The target is phosphoglycerate mutase from Salinimicrobium.

Target sequence: MTAFLIYVFSLFSLGTPSEEMNQEKMTTYYFIRHAEKDTSDPQDKDPHLTEAGLQRAHKWAEVFKEVEFDVIFSSDFNRTRKTAQIIADSQEKSVEFYDPKKLNDEEFQKRSAGKTVLVIGHSNTNPHFVNLLIGEKKYQDISEEESGSLFIVHAFPSGTKTSEVLYIN

Starting minibinder sequence: MDIKKLSLEQAKELKNSMTLEHETLLAQYIDGKYGDGPSEDLTDEEIASALREFFEEAVENNEIPQESVDKYLAKYER

This is the structural model for those sequences.
Amino acid sequence: MTAFLIYVFSLFSLGTPSEEMNQEKMTTYYFIRHAEKDTSDPQDKDPHLTEAGLQRAHKWAEVFKEVEFDVIFSSDFNRTRKTAQIIADSQEKSVEFYDPKKLNDEEFQKRSAGKTVLVIGHSNTNPHFVNLLIGEKKYQDISEEESGSLFIVHAFPSGTKTSEVLYIN
Amino acid sequence: MDIKKLSLEQAKELKNSMTLEHETLLAQYIDGKYGDGPSEDLTDEEIASALREFFEEAVENNEIPQESVDKYLAKYER
């Protein structure tokens, strides 16, 4: 009896959650790609959303109407910013920015810990961002034709992480 | 590093063969240099140039061992 209690206490002391983000609540992340971009000018490196893209962004706002976000992150491109802004407006929230050159950096982790987070990103960086969060190469780049991906990640105080991907089209 | 051209499909295959750590460095490099460039915004030559430049810099900075780069690129040289 006594040896078992000491062993259990030692395991908790050696593997404390202090090595994870210091959070008392589960963190939930939602990752979506920017909506459809205008491809009519191949020289435009920062295209705006098409009319279909605007309609998809409003569809996302409807999809998330029962999910209150604490933080809405976007990379700083016309297509991601507009997608994020439409959703943020529907919840009377503002958009914050992350640096796609510093995925899952310390500032992002601190801002997100224990919260419900929406991230608007890209076909290449979103699956990579999720892979970083879960610590394994589970997902590959999204097809360029796929605009409806939704990754959902739960990060528990224990350090356990779960992820799934859905396609809303 | 003697990579002349890589198709988008070959670049994806290459990325999938990399460790999570090394692929992270590549993603950060690409985003820093091109912003979010959808892959179809780059020509095969631009893709090859970006990868060559990345790997050369990563080896020079001791971020990726030359041996690992050699393994990643083995089937794409020429």

Every structure and binding effect described here is a computational prediction, not a measurement.

Q: Binder Q28, in helix 2, rests against target K101. Predict the direction in which Q28→D shifts affinity for the target.

A: Upward; affinity is predicted to rise, and this variant becomes the current lead. D28 only grazes K101, but the binder shifts. Binder D31 and P38 now meet target K101 and F77, respectively, and binder S39 hydrogen-bonds to target N124, while some contacts with target H128, L132 and Q140 are lost. The benefit may come from this repositioning more than from the aspartate's own contact.

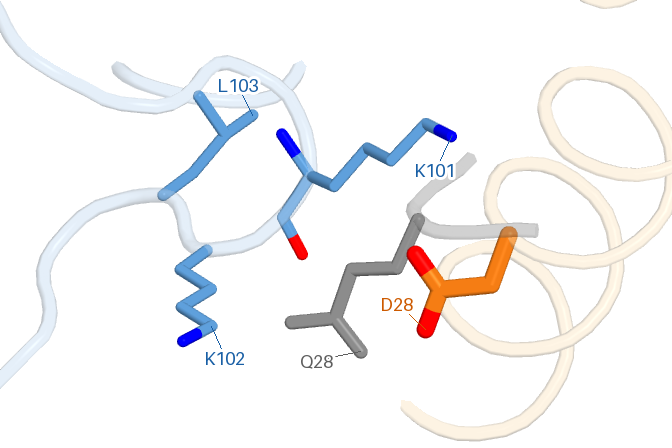
Q28→D beside target K101, K102 and L103, with the old side chain gray, the new one orange and target residues blue. These views use one predicted model apiece and draw its polar contacts as dashes; the discussion ignores those that don't recur across predictions.

Q: Binder L20, in helix 2, lies against target N131 and L132. Comment on whether L20→G favours or disfavours binding.

A: It strongly disfavours predicted binding and is dropped. No reliable bound arrangement emerges. Glycine removes the nonpolar side chain and tends to loosen helices, and either effect could contribute.

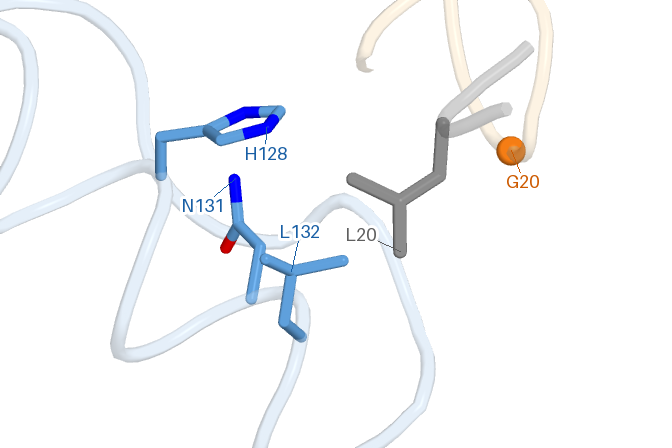
L20→G laid onto the earlier design's pose, near target H128, N131 and L132.

Q: Binder D31, in helix 2, touches target K101. True or false: with D31→F, the binder no longer binds as well as the current lead.

A: False; it is predicted to bind better, and F31 is carried forward. The ring keeps the K101 contact and also reaches target F77, P100, H122 and T125. Covering this partly aromatic, partly nonpolar patch probably outweighs the loss of a hydrogen bond from binder E40 to the backbone of target S123.

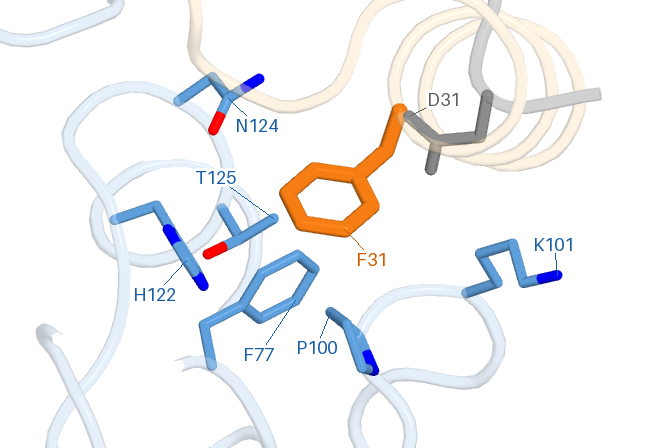
D31→F among target F77, P100, K101, H122 and T125.

Q: In helix 2, binder E23 touches target H128 and forms a salt bridge with target K137, binder T24 hydrogen-bonds to H128 and touches target L132, and binder D28 meets target K101. In the following loop, the backbone of G35 hydrogen-bonds to target N124. Briefly: what do E23→Y, T24→K, D28→N and G35→D together do to binding?

A: They greatly impair it in the prediction, so the current lead stands. The variant cannot be placed on the target with confidence. Losing the salt bridge may matter, but no single substitution can be blamed.

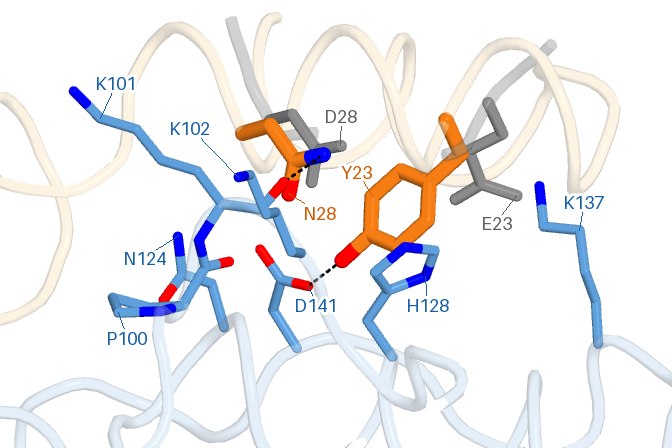
D28→N and E23→Y, with target K101, H128, K137 and D141.

Q: In helix 1, binder L8 has no lasting target contact and S17 only brushes target K137. Binder D28 still meets target K101, and binder G35 still bonds to target N124. Tag the variant combining L8→K, S17→E, D28→Q and G35→P as better, worse or a tie.

A: Better, by prediction, and all four substitutions are kept. In a shifted pose, the restored Q28 lies against target K101 and L103 and hydrogen-bonds to the backbone of both. Binder P35 meets target F77, binder L20 leaves target L132, and binder K8 and E17 make no steady contact. Glutamine's amide can donate hydrogen bonds, which aspartate ordinarily cannot, so it may suit this pose despite losing out earlier. The trial does not isolate its contribution.

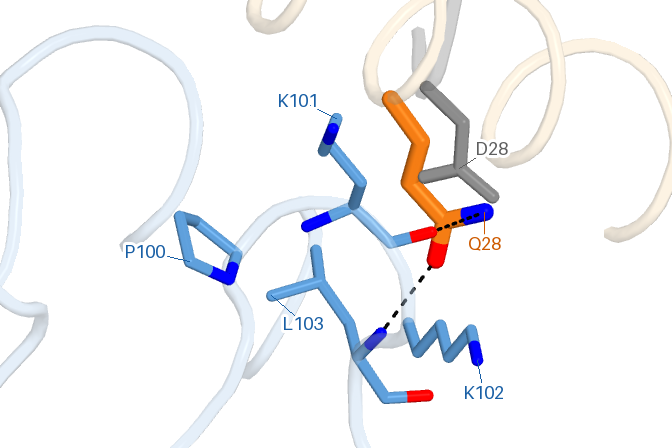
D28→Q beside target P100, K101, K102 and L103.

Q: Binder M18, in the loop between helices 1 and 2, makes a backbone hydrogen bond to target K137. Predict which way M18→W moves affinity.

A: Downward; computed affinity drops sharply, and M18 stays. No dependable pose is found. A backbone bond does not itself require methionine, so the bulky indole may instead disturb the loop that presents it.

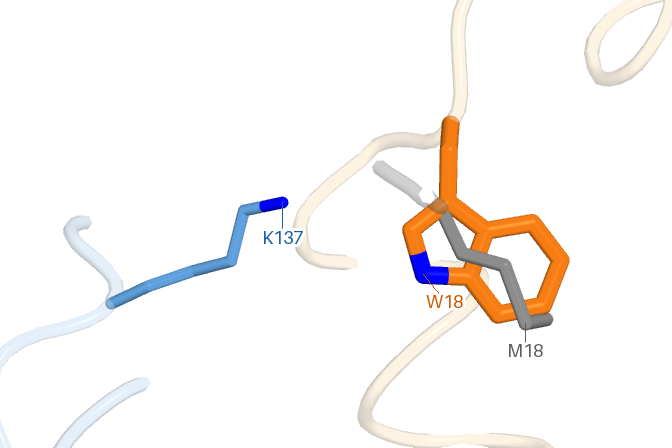
M18→W near target K137.

Q: Binder A50, in helix 3, makes no steady contact with the target. Comment on whether A50→L favours or disfavours binding.

A: It strongly favours predicted binding and joins the current lead. L50 has no steady target contact either, yet binder L20 regains target L132, and the backbones of binder Y34 and P35 hydrogen-bond to target N124. The larger nonpolar side chain may improve the binder's internal packing and so steady its binding face.

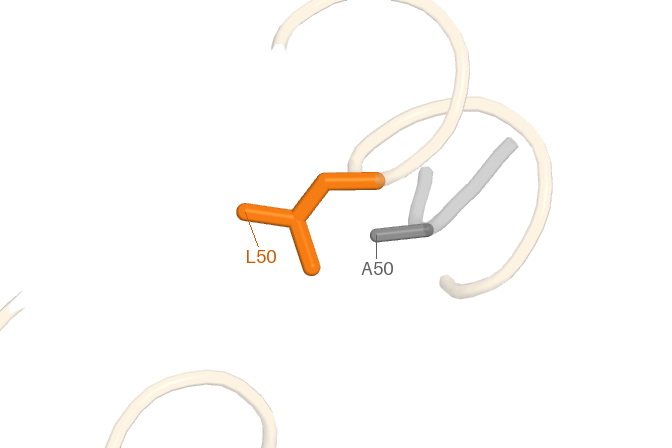
A50→L, with no target residue close enough to be drawn.

Q: Binder E23 leans on target H128 and pairs with the charge of target K137. True or false: with E23→D, the binder binds less well than the current lead.

A: True; it is expected to bind less well, and E23 is retained. D23 touches K137 but loses both the salt bridge and the H128 contact, while binder Q28 parts from target K102. The charge is unchanged, so glutamate's extra methylene probably supplies necessary reach.

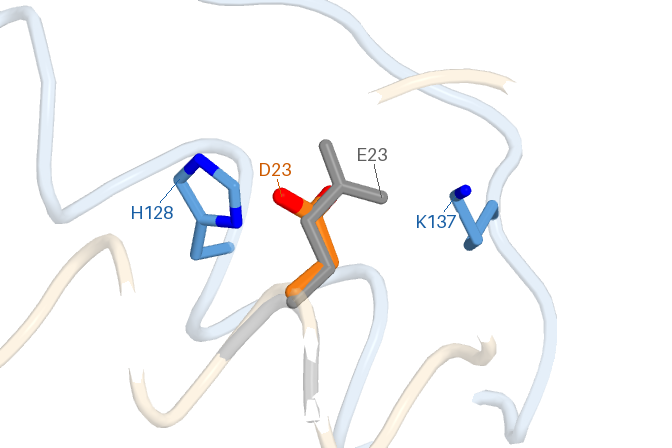
E23→D with target H128 and K137.

Q: Along helix 2, binder E23 engages target H128 and K137, and binder T24 skims target L103 and L132. Binder Q28 contacts target K101 through L103, and binder F31 sits among target F77, P100, H122 and T125. Briefly: how do E23→T, T24→K, Q28→L and F31→Y together affect binding?

A: They severely impair modelled binding, and none is kept. The complex has no trustworthy pose. Threonine cannot form the salt bridge and leucine cannot make glutamine's side-chain hydrogen bonds, but these plausible costs cannot be separated from the other two substitutions.

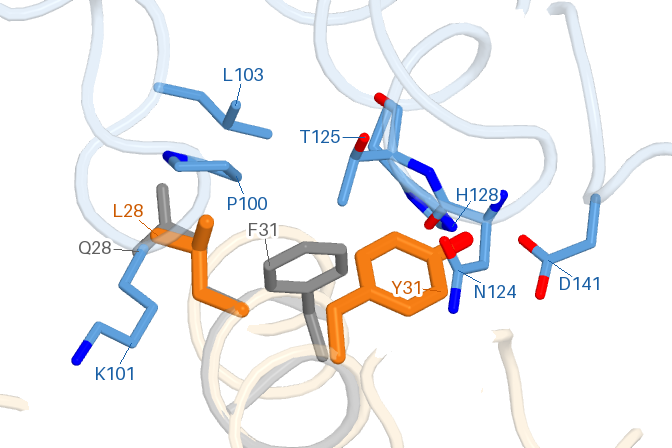
F31→Y and Q28→L laid onto the earlier design's pose, near target P100, K101, L103 and T125.

Q: Binder G37, in the loop after helix 2, makes only glancing contact with target N124. Tag the G37→K variant as better, worse or a tie.

A: A predicted tie, so G37 remains. The lysine just brushes target F77, and the pose shifts. Binder K15 gains a salt bridge with target D141, but binder E23 approaches that same negative charge, and binder L20 and A27 lose contacts. The gains and losses may roughly cancel.

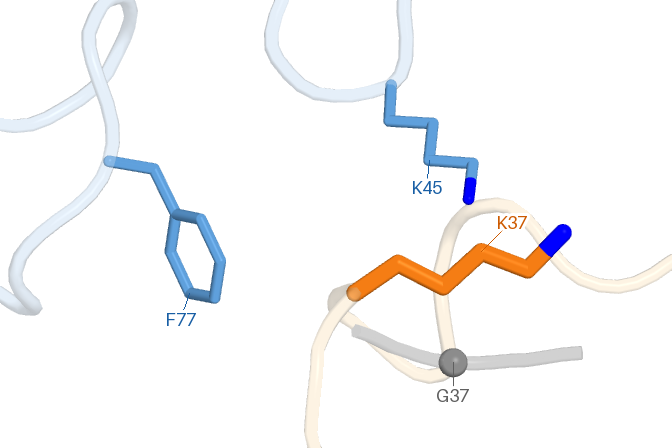
G37→K near target K45 and F77, with the old binder laid onto the new pose.

Q: Binder D36, in the same loop, forms salt bridges with target K37 and R79, while lying near the like charge of target E144. Predict the direction in which D36→L shifts affinity.

A: Downward; predicted affinity falls steeply, and D36 stays. Leucine settles against target K45 and F77 as the binder moves. Helix 1 gains contacts, but binder Q28 loses its hydrogen bond to target K101. The two salt bridges appear to be worth much more than relief from E144's repulsion.

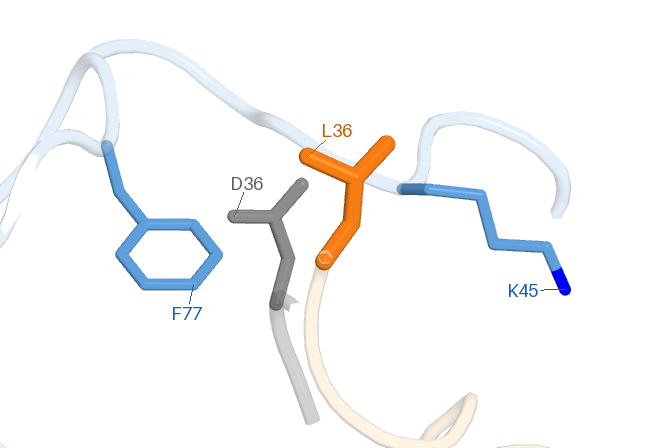
D36→L near target K45 and F77, with the old binder laid onto the new pose.

Q: Binder loop residue P35 rests on target F77 and hydrogen-bonds through its backbone to target N124. Comment on whether P35→R favours or disfavours binding.

A: It does neither appreciably in the prediction, and P35 is kept. Arginine preserves both contacts, although binder Y34 loses its bond to N124. The tolerance may arise because the backbone supplies the hydrogen bond and either side chain offers methylenes to F77.

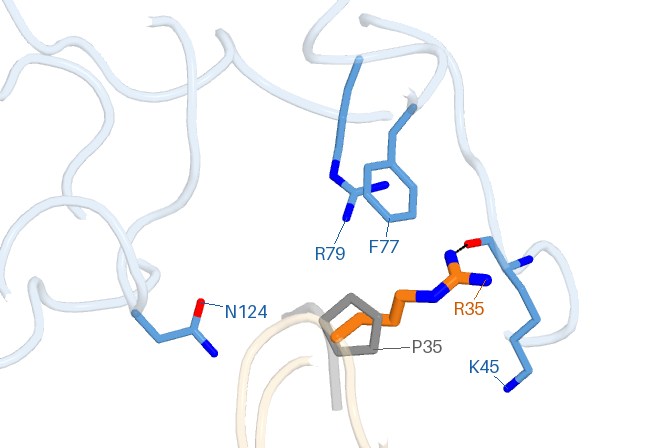
P35→R with target K45, F77, R79 and N124.

Q: Binder L20 nestles against target N131, L132 and G135 through K137. Also in helix 2, T24 grazes target L103 and L132, and binder G32 grazes target K101. Binder D36 pairs with target K37 and R79. True or false: with L20→Y, T24→W, G32→E and D36→Q, the binder no longer binds as well as the current lead.

A: True; it is predicted to bind far less well and is set aside. No convincing placement emerges. Two large rings may crowd the interface, and glutamine removes the charge at position 36, but their separate effects are unknown.

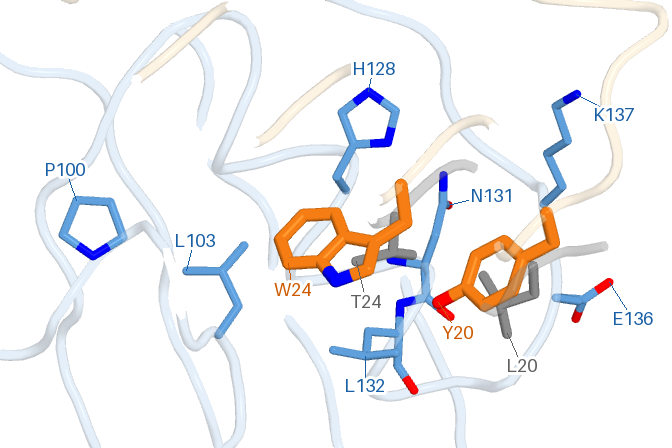
L20→Y and T24→W, with target L103, H128, N131, L132 and K137.

Q: Binder L20 spans target N131, L132, G135, E136 and K137. Briefly: what does L20→S alone do to binding?

A: It greatly impairs computed binding, so L20 stays. Serine keeps only the K137 contact, and binder Y34 and P35 lose their bonds to target N124. As with glycine, a small residue seems unable to cover the surface that leucine does.

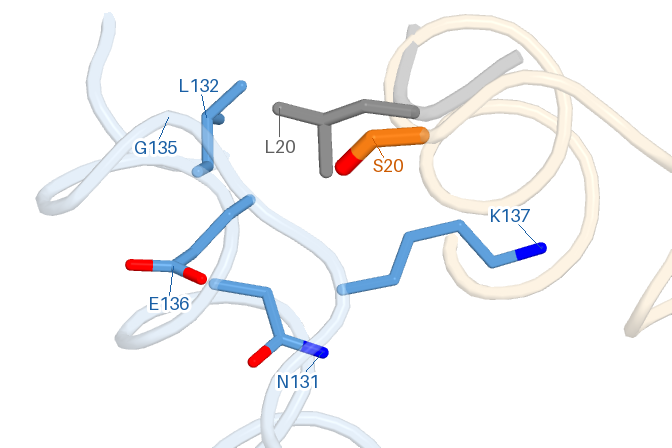
L20→S beside target N131, L132, G135, E136 and K137.

Q: Binder K5, in a loop, has no lasting target contact. Binder E23 and A27 both touch target H128, E23 also pairs with target K137, and binder Q28 hydrogen-bonds to the backbone of target K101 and L103. Tag the variant combining K5→N, E23→Q, A27→I and Q28→E as better, worse or a tie.

A: Worse, by prediction, and the current lead is unchanged. Binder N5 makes no steady contact, and I27 still meets H128. Binder Q23 touches K137 without a salt bridge and leaves H128, while binder E28 keeps its packing but only the L103 hydrogen bond. Binder K15 also loses its backbone bond to K137. These polar losses probably contribute, though no substitution is isolated.

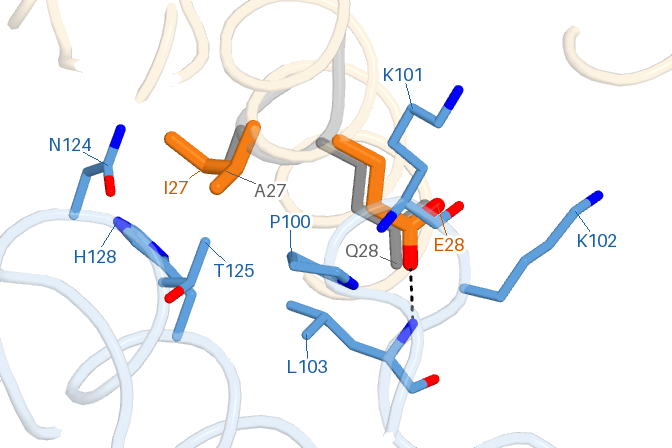
Q28→E and A27→I, with target K101, K102, L103 and H128.

The best design overall comes from the A50→L trial and is predicted to bind far better than the start, with a confidently modelled interface. It carries L8→K, S17→E, D31→F, G35→P and A50→L, with position 28 back to glutamine.

Final sequence: MDIKKLSKEQAKELKNEMTLEHETLLAQYIFGKYPDGPSEDLTDEEIASLLREFFEEAVENNEIPQESVDKYLAKYER

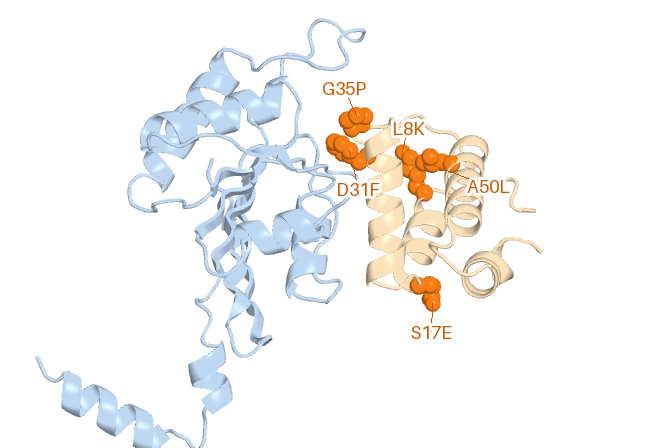
The whole final complex, with the target pale blue, the binder pale orange and side chains that differ from the start as orange spheres.

Against this target, the predictions favour an interface carried by binder helix 2 and its flanking loops. The helix does best with leucine at 20 against the target surface around L132, glutamate at 23 to reach target K137, and phenylalanine at 31 against target F77, P100, H122 and T125. Glutamine at 28 bonds to the target backbone, though its value seems to depend on the pose.

The predictions also favour aspartate at binder position 36 for target K37 and R79, and leucine at 50, probably as internal support. The backbones of binder K15, N16 and M18 hold target K137, and those of binder Y34 and P35 hold target N124. Positive charge at binder position 35 or 37 brings no predicted gain. The binder changes to avoid are a small residue at 20, a shorter acid at 23, tryptophan at 18 and a nonpolar replacement for the acid at 36.